# Mutating a nanobody against an archaeal nucleotidyltransferase domain

This site posed a problem of mixed chemistry: a binder had to cover aromatic and aliphatic side chains while accommodating the acids and bases scattered around them. The target was an archaeal nucleotidyltransferase domain-containing protein, and the binder was a 122-residue nanobody. All structures and binding effects here were computed, and only experiments could confirm them.

Target sequence: MKPKKILYENQEEVYDQAKDYLENILANCNCIKEAYIWASLVEGKFGVYETEYRNQTCSDIDLVIIMDEPVDIPKEWIFTKVEKSWFDLYNLGCFEYQGNKHQIDGLIVIPSKHDLDKMDKSLEGRLRRIF

Starting nanobody: QVQLVESGGGLVQAGGSLRLSCAASGSIGLIFAEGWYRQAPGKQRELVAVIGFDRTTKYADSVEGRSTISSDNAKNTVYLQLSSLKPEDTAVYYCNARVLEGASPEDPEEYWGQGTQVTVSS

In silico complex, binder last:
């Protein structure tokens, strides 16, 4: 059961600081065509769980990263194995805010392989471009 | 929350065809896989077909060559076309969606429809 999440009071501030941090780390990959934030950070629901949930105490920062080819991906990005091979997921490290570490998860989307129409329809209005 | 609504089930003669539809609605994350499962009386629910975010499809051996899964993204609808139907295909057919509400492997959610009955008579 998902525990109660305590939201940060200033969602705009945490978004702006996260965006600045993300822009810096994404600049390390020339392969990136576009990048978007989505989910809790965009929806103003970013915070810290009252109790541990799935080995985490904080919301994740969720990215969609568009690449024509997944080449020159930074070595410090940790590939996350997913049972099926429908998509590639990377751990880009952590963003720290008010003493809390928020994991950064990057979903790699390749237009020649993935169904961008489904992504756009599924996430309509929930993607915010940062790169 | 994703809501899945199946339609298109019914009674057909052996050798006939049906098209099942599954419409998705609600506040959703990225649907990375959509599929159809079925459950016959006294049996476990089994996979029929799945279509993934990478456009790949997979079919159970029992329906290979007789079924086609496809997606209409404009309508948020996935279809299962069943042909050359056999009495053994009689089952309740369930739509399934696997959704990322964030890009974390610990965030996947699984949603099910209520099911639609397919009955194949001799």
């Amino acid at each position: 059961m998902k525990p109660k999440k305590i939201l940060y009071e200033n969602q705009e501030e945490v978004y702006d600081q996260a965006k600045d941090y993300l822009e810096n780390i994404l600049a390390n990959c020339n392969c990136i065509k576009e990048a978007y934030i989505w989910a809790s950070l965009v929806e103003g629901k970013f915070g810290v769980y009252e109790t541990e949930y799935r080995n985490q105490t904080c919301s994740d920062i969720d990215l969609v990263i568009i690449m024509d080819e997944p080449v020159d991906i930074p070595k410090e990005w940790i590939f996350t194995k997913v049972e099926k091979s429908w998509f590639d997921l990377y751990n880009l490290g952590c963003f720290e805010y008010q003493g809390n570490k928020h994991q950064i998860d990057g979903l790699i989307v390749i237009p020649s392989k993935h169904d961008l129409d489904k992504m756009d329809k599924s996430l309509e209005g929930r993607l915010r471009r940062i790169f | 929350q994703v809501q899945l609504v199946e339609s298109g089930g019914g009674l057909v003669q052996a050798g006939g065809s049906l098209r099942l539809s599954c419409a998705a609605s609600g506040s959703i994350g990225l649907i990375f896989a959509e599929g159809w499962y079925r459950q016959a009386p006294g049996k476990q629910r089994e996979l029929v077909a799945v279509i993934g975010f990478d456009r790949t499809t997979k079919y159970a051996d029992s329906v290979e060559g007789r079924s086609t899964i496809s997606s209409d993204n404009a309508k948020n609808t996935v279809y299962l076309q069943l042909s050359s139907l056999k009495p053994e295909d009689t089952a309740v057919y369930y739509c399934n969606a696997r959704v990322l509400e964030g890009a974390s492997p610990e965030d996947p959610e699984e949603y099910w429809g209520q099911g639609t009955q397919v009955t194949v008579s001799s």

Residues are numbered sequentially along each chain, not by an antibody scheme. In the starting model, CDR1 lay against target W86, F87, M119 and L123, CDR2 met the target loop around H114 and D115, and CDR3 reached target D60, D62 and D105. Each variant was built on the best design so far, called the current lead, and compared with it.

## P108Q

Within the binder, the P108Q change was predicted to increase affinity for the target. The CDR3 proline had made no steady contact, and the glutamine only grazed target V82, while binder I28 lost its contact with target S122. These contacts did not explain the gain, although removing a proline may have let the loop settle differently. The variant became the current lead.

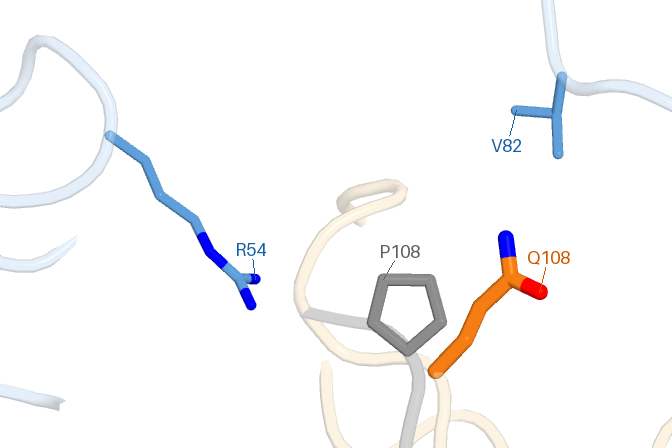
P108Q near target R54 and V82, with the old side chain in gray, the new one in orange and target residues in blue. Only one of the repeated predictions is pictured each time, with dashes for its possible hydrogen bonds; the text goes by what most predictions agree on, which may be fewer bonds.

## R55K and K58E

Under R55K and K58E, both in CDR2, the modelled interface became stronger. Lysine at 55 still rested against target D115 but lacked the arginine's hydrogen bonds to the backbone of target K113 and H114. Position 58, previously without a steady partner, formed a salt bridge with target K84, and binder S104 gained contact with target D105. The new charge pair may have helped, but neither mutation was tried alone. Both joined the current lead.

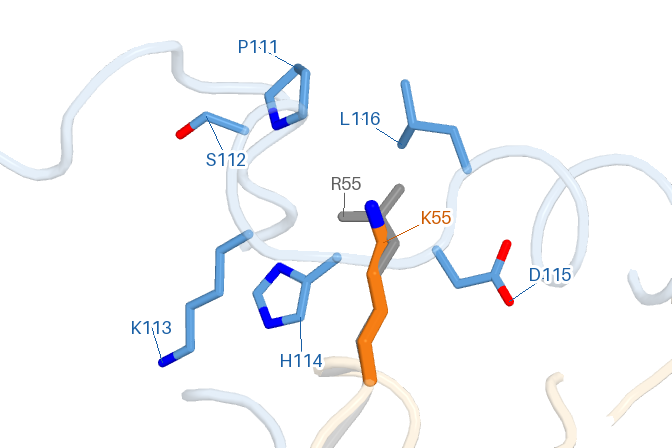
R55K beside the target stretch from P111 to L116.

## K55N and E101D

Our model estimated that K55N with E101D diminished binding. In CDR2, the shorter, neutral asparagine only brushed target K113, H114 and D115, giving up the lysine's firmer contact with D115. In CDR3, position 101 exchanged faint contacts with target W38 and A39 for a salt bridge with target R126. An added salt bridge was thus no guarantee of improvement, and the pair was dropped.

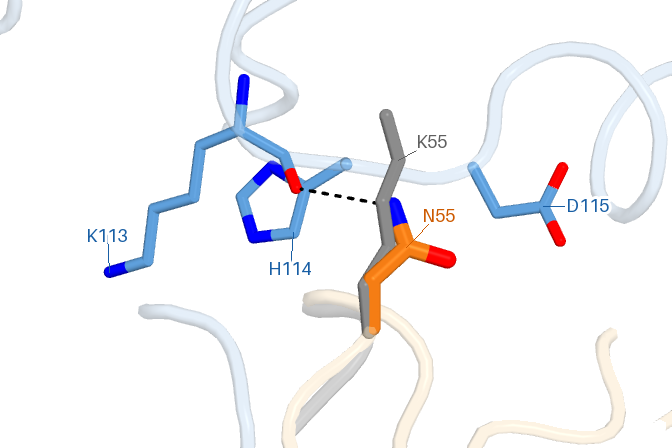
K55N with target K113, H114 and D115.

## D54E and K55H

Predicted binding with D54E and K55H worsened sharply. Binder D54 had lain against target W86 and K113, and binder K55 against target D115, but neither replacement held a steady contact. Binder F32 also left target W86, and the links from binder E58 to target K84 and binder S71 to target K118 broke. This CDR2 turn seemed to support contacts well beyond its own, and the current lead stayed.

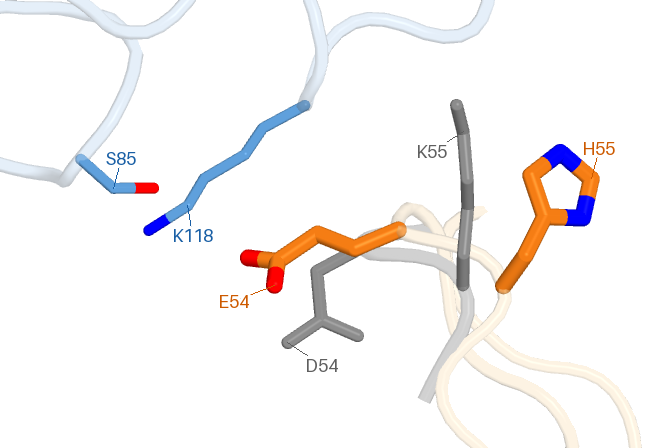
D54E and K55H with target S85 and K118, the old binder laid onto the new pose.

## L30Y and P105I

Should the binder carry L30Y and P105I, its affinity was predicted to fall steeply. L30 in CDR1 had nestled against target M119 and L123, and P105 in CDR3 against target T80 and L89. The variant could not be placed reliably on the target, so its contacts were unknown. Two hydrophobic contact points had changed shape at once, and neither mutation was kept.

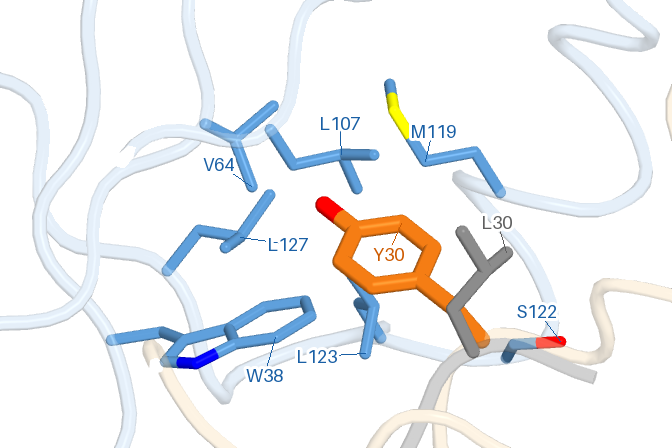
L30Y near target W38, M119 and L123, the variant laid onto the earlier design's pose.

## L30Y and G52Q

Computed binding of the target after L30Y and G52Q deteriorated greatly. Again no trustworthy binding position emerged. G52 in CDR2 had only skimmed target W86, and glutamine added bulk where there had been no side chain. The recurring tyrosine may have been too large for the space beside target M119 and L123, though G52Q could also have contributed. The pair was discarded.

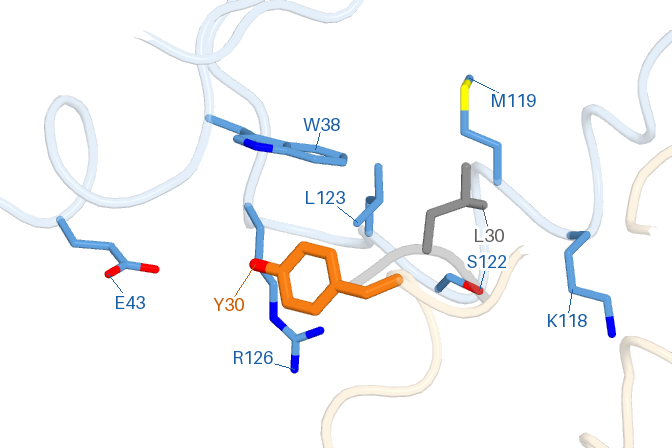
L30Y near target M119, S122 and L123, the variant laid onto the earlier design's pose.

## L30I and S104R

Within the binder, the L30I and S104R changes left predicted affinity about the same. Isoleucine kept the contacts with target M119 and L123 and added target W38 and L107, and neighboring CDR1 residues gained contacts too. In CDR3, where serine had touched target D105, arginine formed salt bridges with target D60 and D105 and a hydrogen bond with target Q103. The richer contacts brought no clear gain, perhaps because burying charges carries a cost, and the current lead stood.

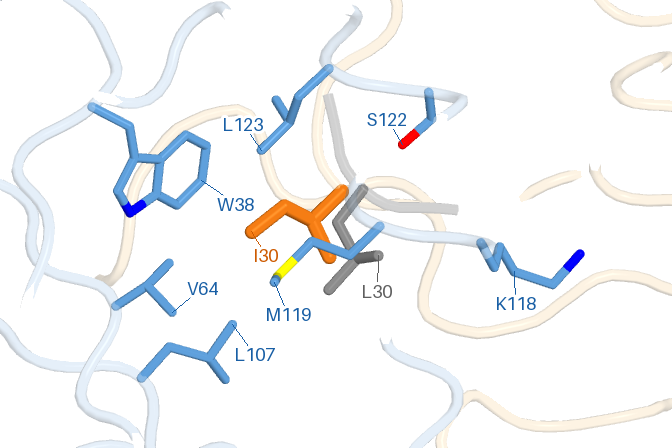
L30I among target W38, L107, M119 and L123.

## E109Y

Under E109Y, the interface was predicted to become much weaker. Neither side chain at this CDR3 position made a steady target contact, yet the binder shifted, losing the salt bridge from its E58 to target K84 and the backbone hydrogen bond from its E106 to target R54. The effect was presumably indirect, through loop shape or charge. The glutamate was retained.

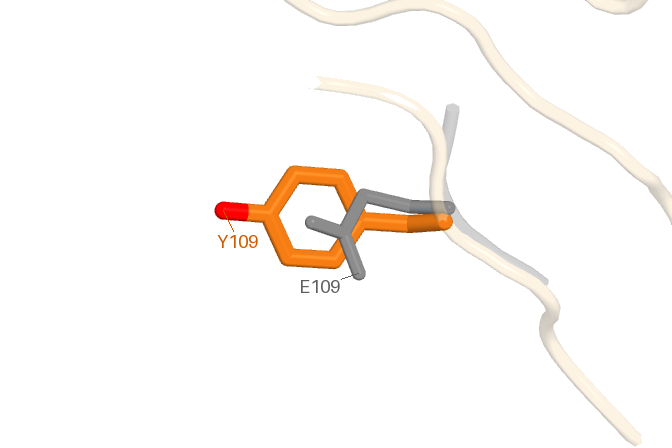
E109Y with the old binder laid onto the new pose and no target residue close enough to be drawn.

## S27G and E58R

Our model estimated that S27G with E58R did not appreciably change binding. In CDR1, glycine replaced a faint contact with target R126 by a backbone hydrogen bond to it. In CDR2, arginine abolished the salt bridge with target K84 and remained only loosely near that like charge. Either the bridge was dispensable or the new hydrogen bond offset its loss. Neither mutation was carried forward.

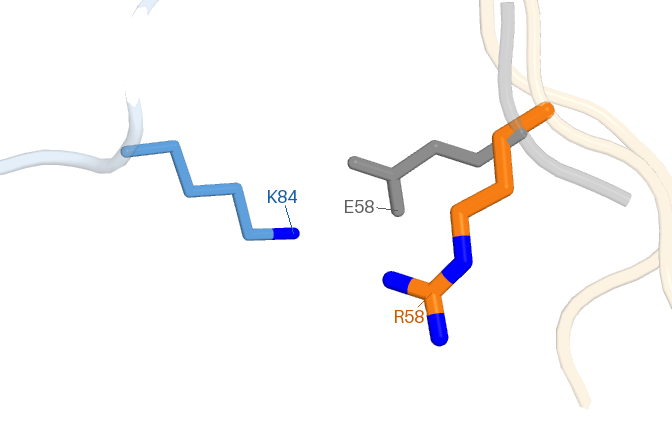
E58R beside target K84.

## I28V and P105N

Predicted binding with I28V and P105N held roughly level. At CDR1 position 28, valine grazed target R126 much as isoleucine had. In CDR3, asparagine traded the proline's close fit against target T80 and L89 for glancing contacts with target K81 and L89, while binder I31 gained a backbone hydrogen bond to target S122. The proline therefore appeared replaceable in this pairing, but the current lead was unchanged.

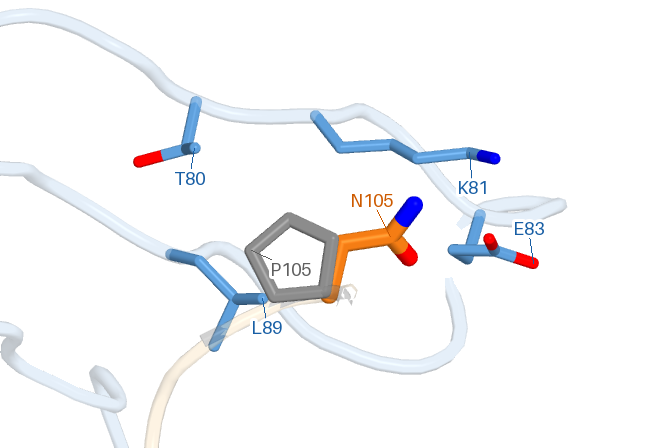
P105N near target T80, K81, E83 and L89.

## L30G and I31T

Should the binder carry L30G and I31T in CDR1, its affinity was expected to drop far below that of the current lead. No dependable complex was obtained. Glycine removed the side chain that had covered target M119 and L123, whereas I31 had only lightly met target K118 and S122. Lost hydrophobic contact was a plausible cause, though both mutations could also have altered the loop. They were set aside.

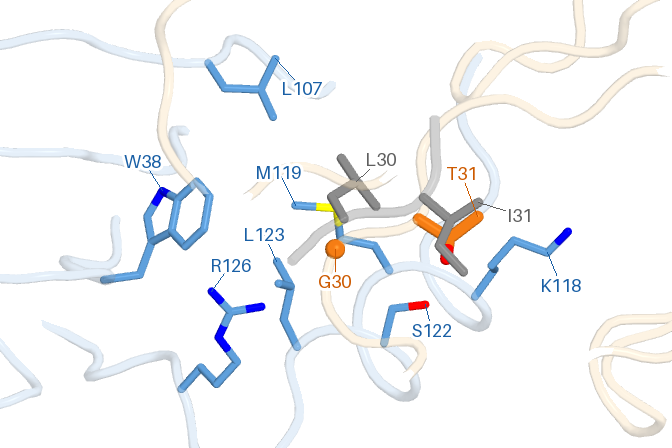
L30G and I31T near target K118, M119, S122 and L123.

## L100F and A103T

Modelled binding of the target after L100F and A103T, both in CDR3, deteriorated. Phenylalanine kept the leucine's contact with target F87 but lost target L107. Threonine preserved the backbone hydrogen bond to target D62 and added bonds to that residue and to the backbone of target L63 and D105, but lost the alanine's close fit against target D105 and G106. Shape may have mattered more here than extra hydrogen bonds. The pair was not adopted.

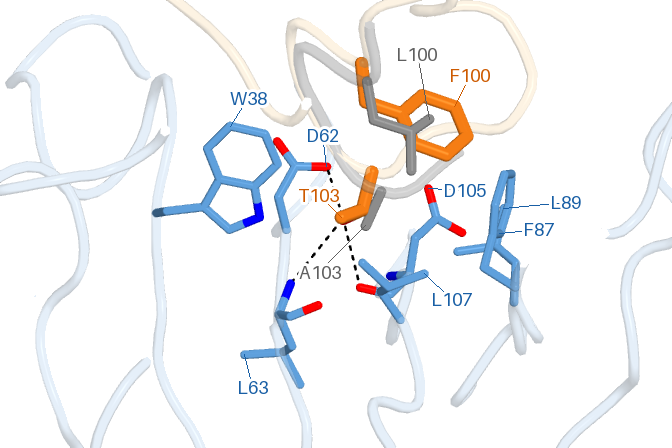
A103T and L100F with target W38, D62, F87, D105 and L107.

## F32N and L100Y

Within the binder, the F32N and L100Y changes greatly decreased predicted affinity. In CDR1, asparagine replaced a ring lying against target W86 and F87 with hydrogen bonds to the backbone of target K84 and W86, though it still touched F87. In CDR3, tyrosine kept target F87 and L107, reached target L89 and bonded to target S85. Elsewhere, binder F53 lost target V109 and its backbone bond with target D115, and binder E58 lost its salt bridge. Polar bonds apparently substituted poorly for the original fit, and both mutations were dropped.

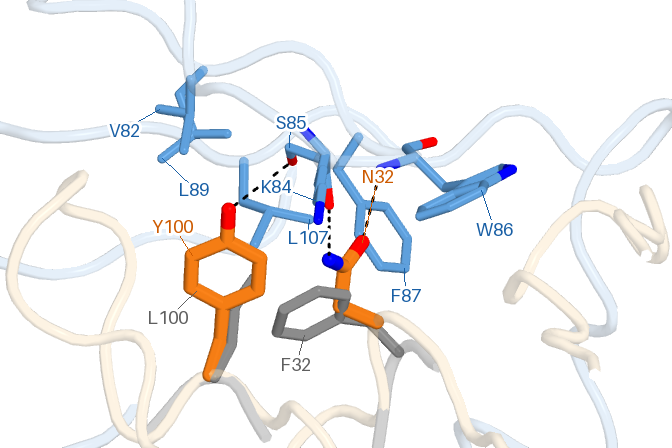
L100Y and F32N around target K84, S85, W86, F87 and L107.

## L30Y and A103K

Under L30Y and A103K, the computed interface became far weaker. As with each earlier tyrosine at position 30, the binder's placement was uncertain. Lysine might seem suited to target D62 and D105, but the CDR3 alanine had fitted closely against them and target G106, possibly leaving little room. With L30Y present, the lysine could not be judged separately. The current lead remained.

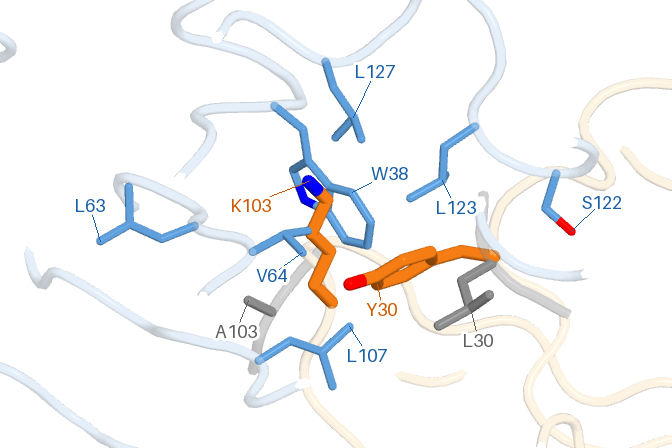
A103K and L30Y near target W38, L63, L107 and L123, the variant laid onto the earlier design's pose.

## G102S

Our model estimated that G102S left binding essentially unchanged. The CDR3 glycine had been at the edge of target W38 and D62, and serine settled against D62 with a hydrogen bond. Binder D107 no longer sat close to that like-charged acid, but binder L100 lost target L107 and binder S104 lost target D105. Gains and losses seemed to cancel, and the variant was not adopted.

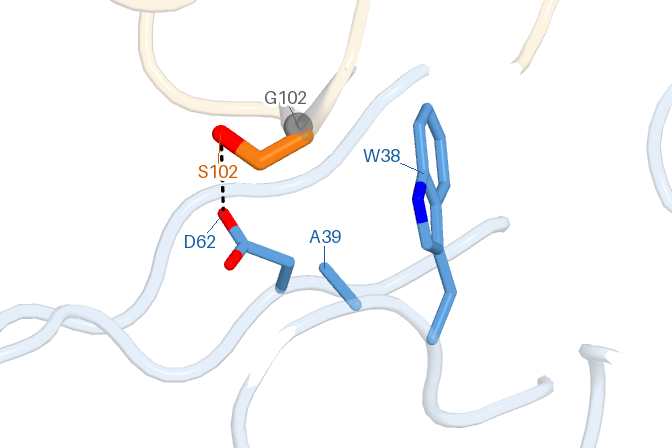
G102S with target W38, A39 and D62.

## I28S and G102S

Predicted binding with I28S and G102S improved. S102 again rested on target D62, this time without the hydrogen bond, and binder D107 was again clear of that acid. S28, like the isoleucine, hardly met target R126, but its CDR1 neighbors engaged: S27 bonded to target R126 and the backbone of target S122, and the I31 backbone bonded to S122. Since G102S alone had been neutral, I28S appeared to make the difference in this pairing, perhaps by letting CDR1 reseat. Both entered the current lead.

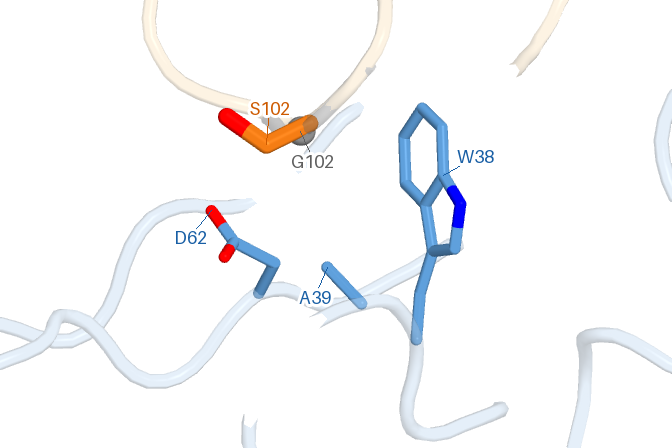
G102S, from the variant also carrying I28S, beside target W38, A39 and D62.

## F53N and D54E

Should the binder carry F53N and D54E in CDR2, its affinity was predicted to fall drastically. F53 had lain against target V109, H114, D115 and M119, sharing a backbone hydrogen bond with D115. D54 had bonded to target S85 and touched target W86 and K113. The variant found no reliable position, perhaps from losing the ring, lengthening the acid, or both. Neither mutation was kept.

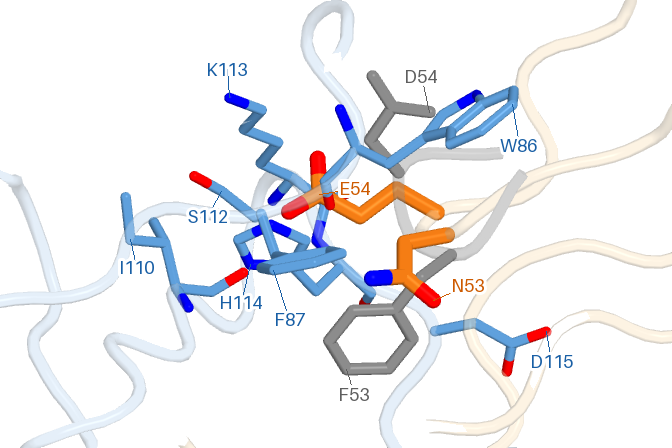
F53N and D54E near target W86, K113, H114 and D115, the variant laid onto the earlier design's pose.

## The best design and what the target favored

The best design carried I28S, R55K, K58E, G102S and P108Q. It was predicted to bind far better than the start, with a confidently modelled interface.

Final sequence: QVQLVESGGGLVQAGGSLRLSCAASGSSGLIFAEGWYRQAPGKQRELVAVIGFDKTTEYADSVEGRSTISSDNAKNTVYLQLSSLKPEDTAVYYCNARVLESASPEDQEEYWGQGTQVTVSS

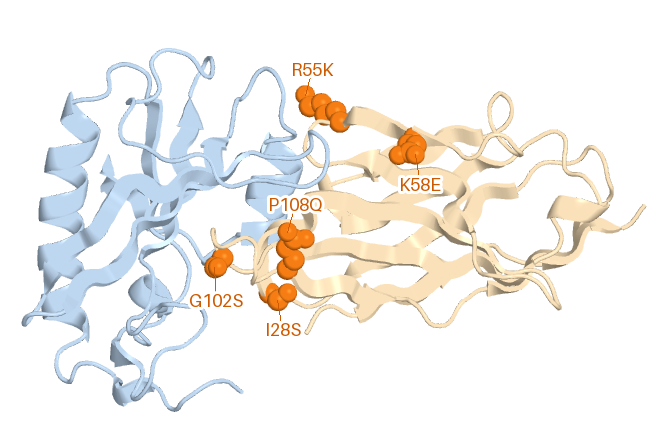
The whole final complex, with the target in pale blue, the binder in pale orange and side chains that differ from the start as orange spheres.

The predictions favored a hydrophobic center: leucine or isoleucine at binder position 30 against target M119 and L123, binder F32 on target W86 and F87, and binder F53 by target V109 and M119. In CDR3, they favored L100 against target F87 and L107, and a small A103 beside target D62. Most of this evidence came from paired mutations, so individual preferences remained inferences.

Around that center, the predictions favored a short acid at binder position 54, a long basic side chain at 55 near target D115, serines at 28 and 102 together, and glutamine over proline at 108. The best design also paired its E58 with target K84, its R98 with target E83 and its E34 with target K118, while framework S71 and N73 bonded to K118.

The changes to avoid were those found in variants with large predicted losses, notably tyrosine or glycine at 30, asparagine at 32 or 53, glutamate at 54 and tyrosine at 109. Extra salt bridges and hydrogen bonds did not reliably help, and the gains came with the hydrophobic center left intact.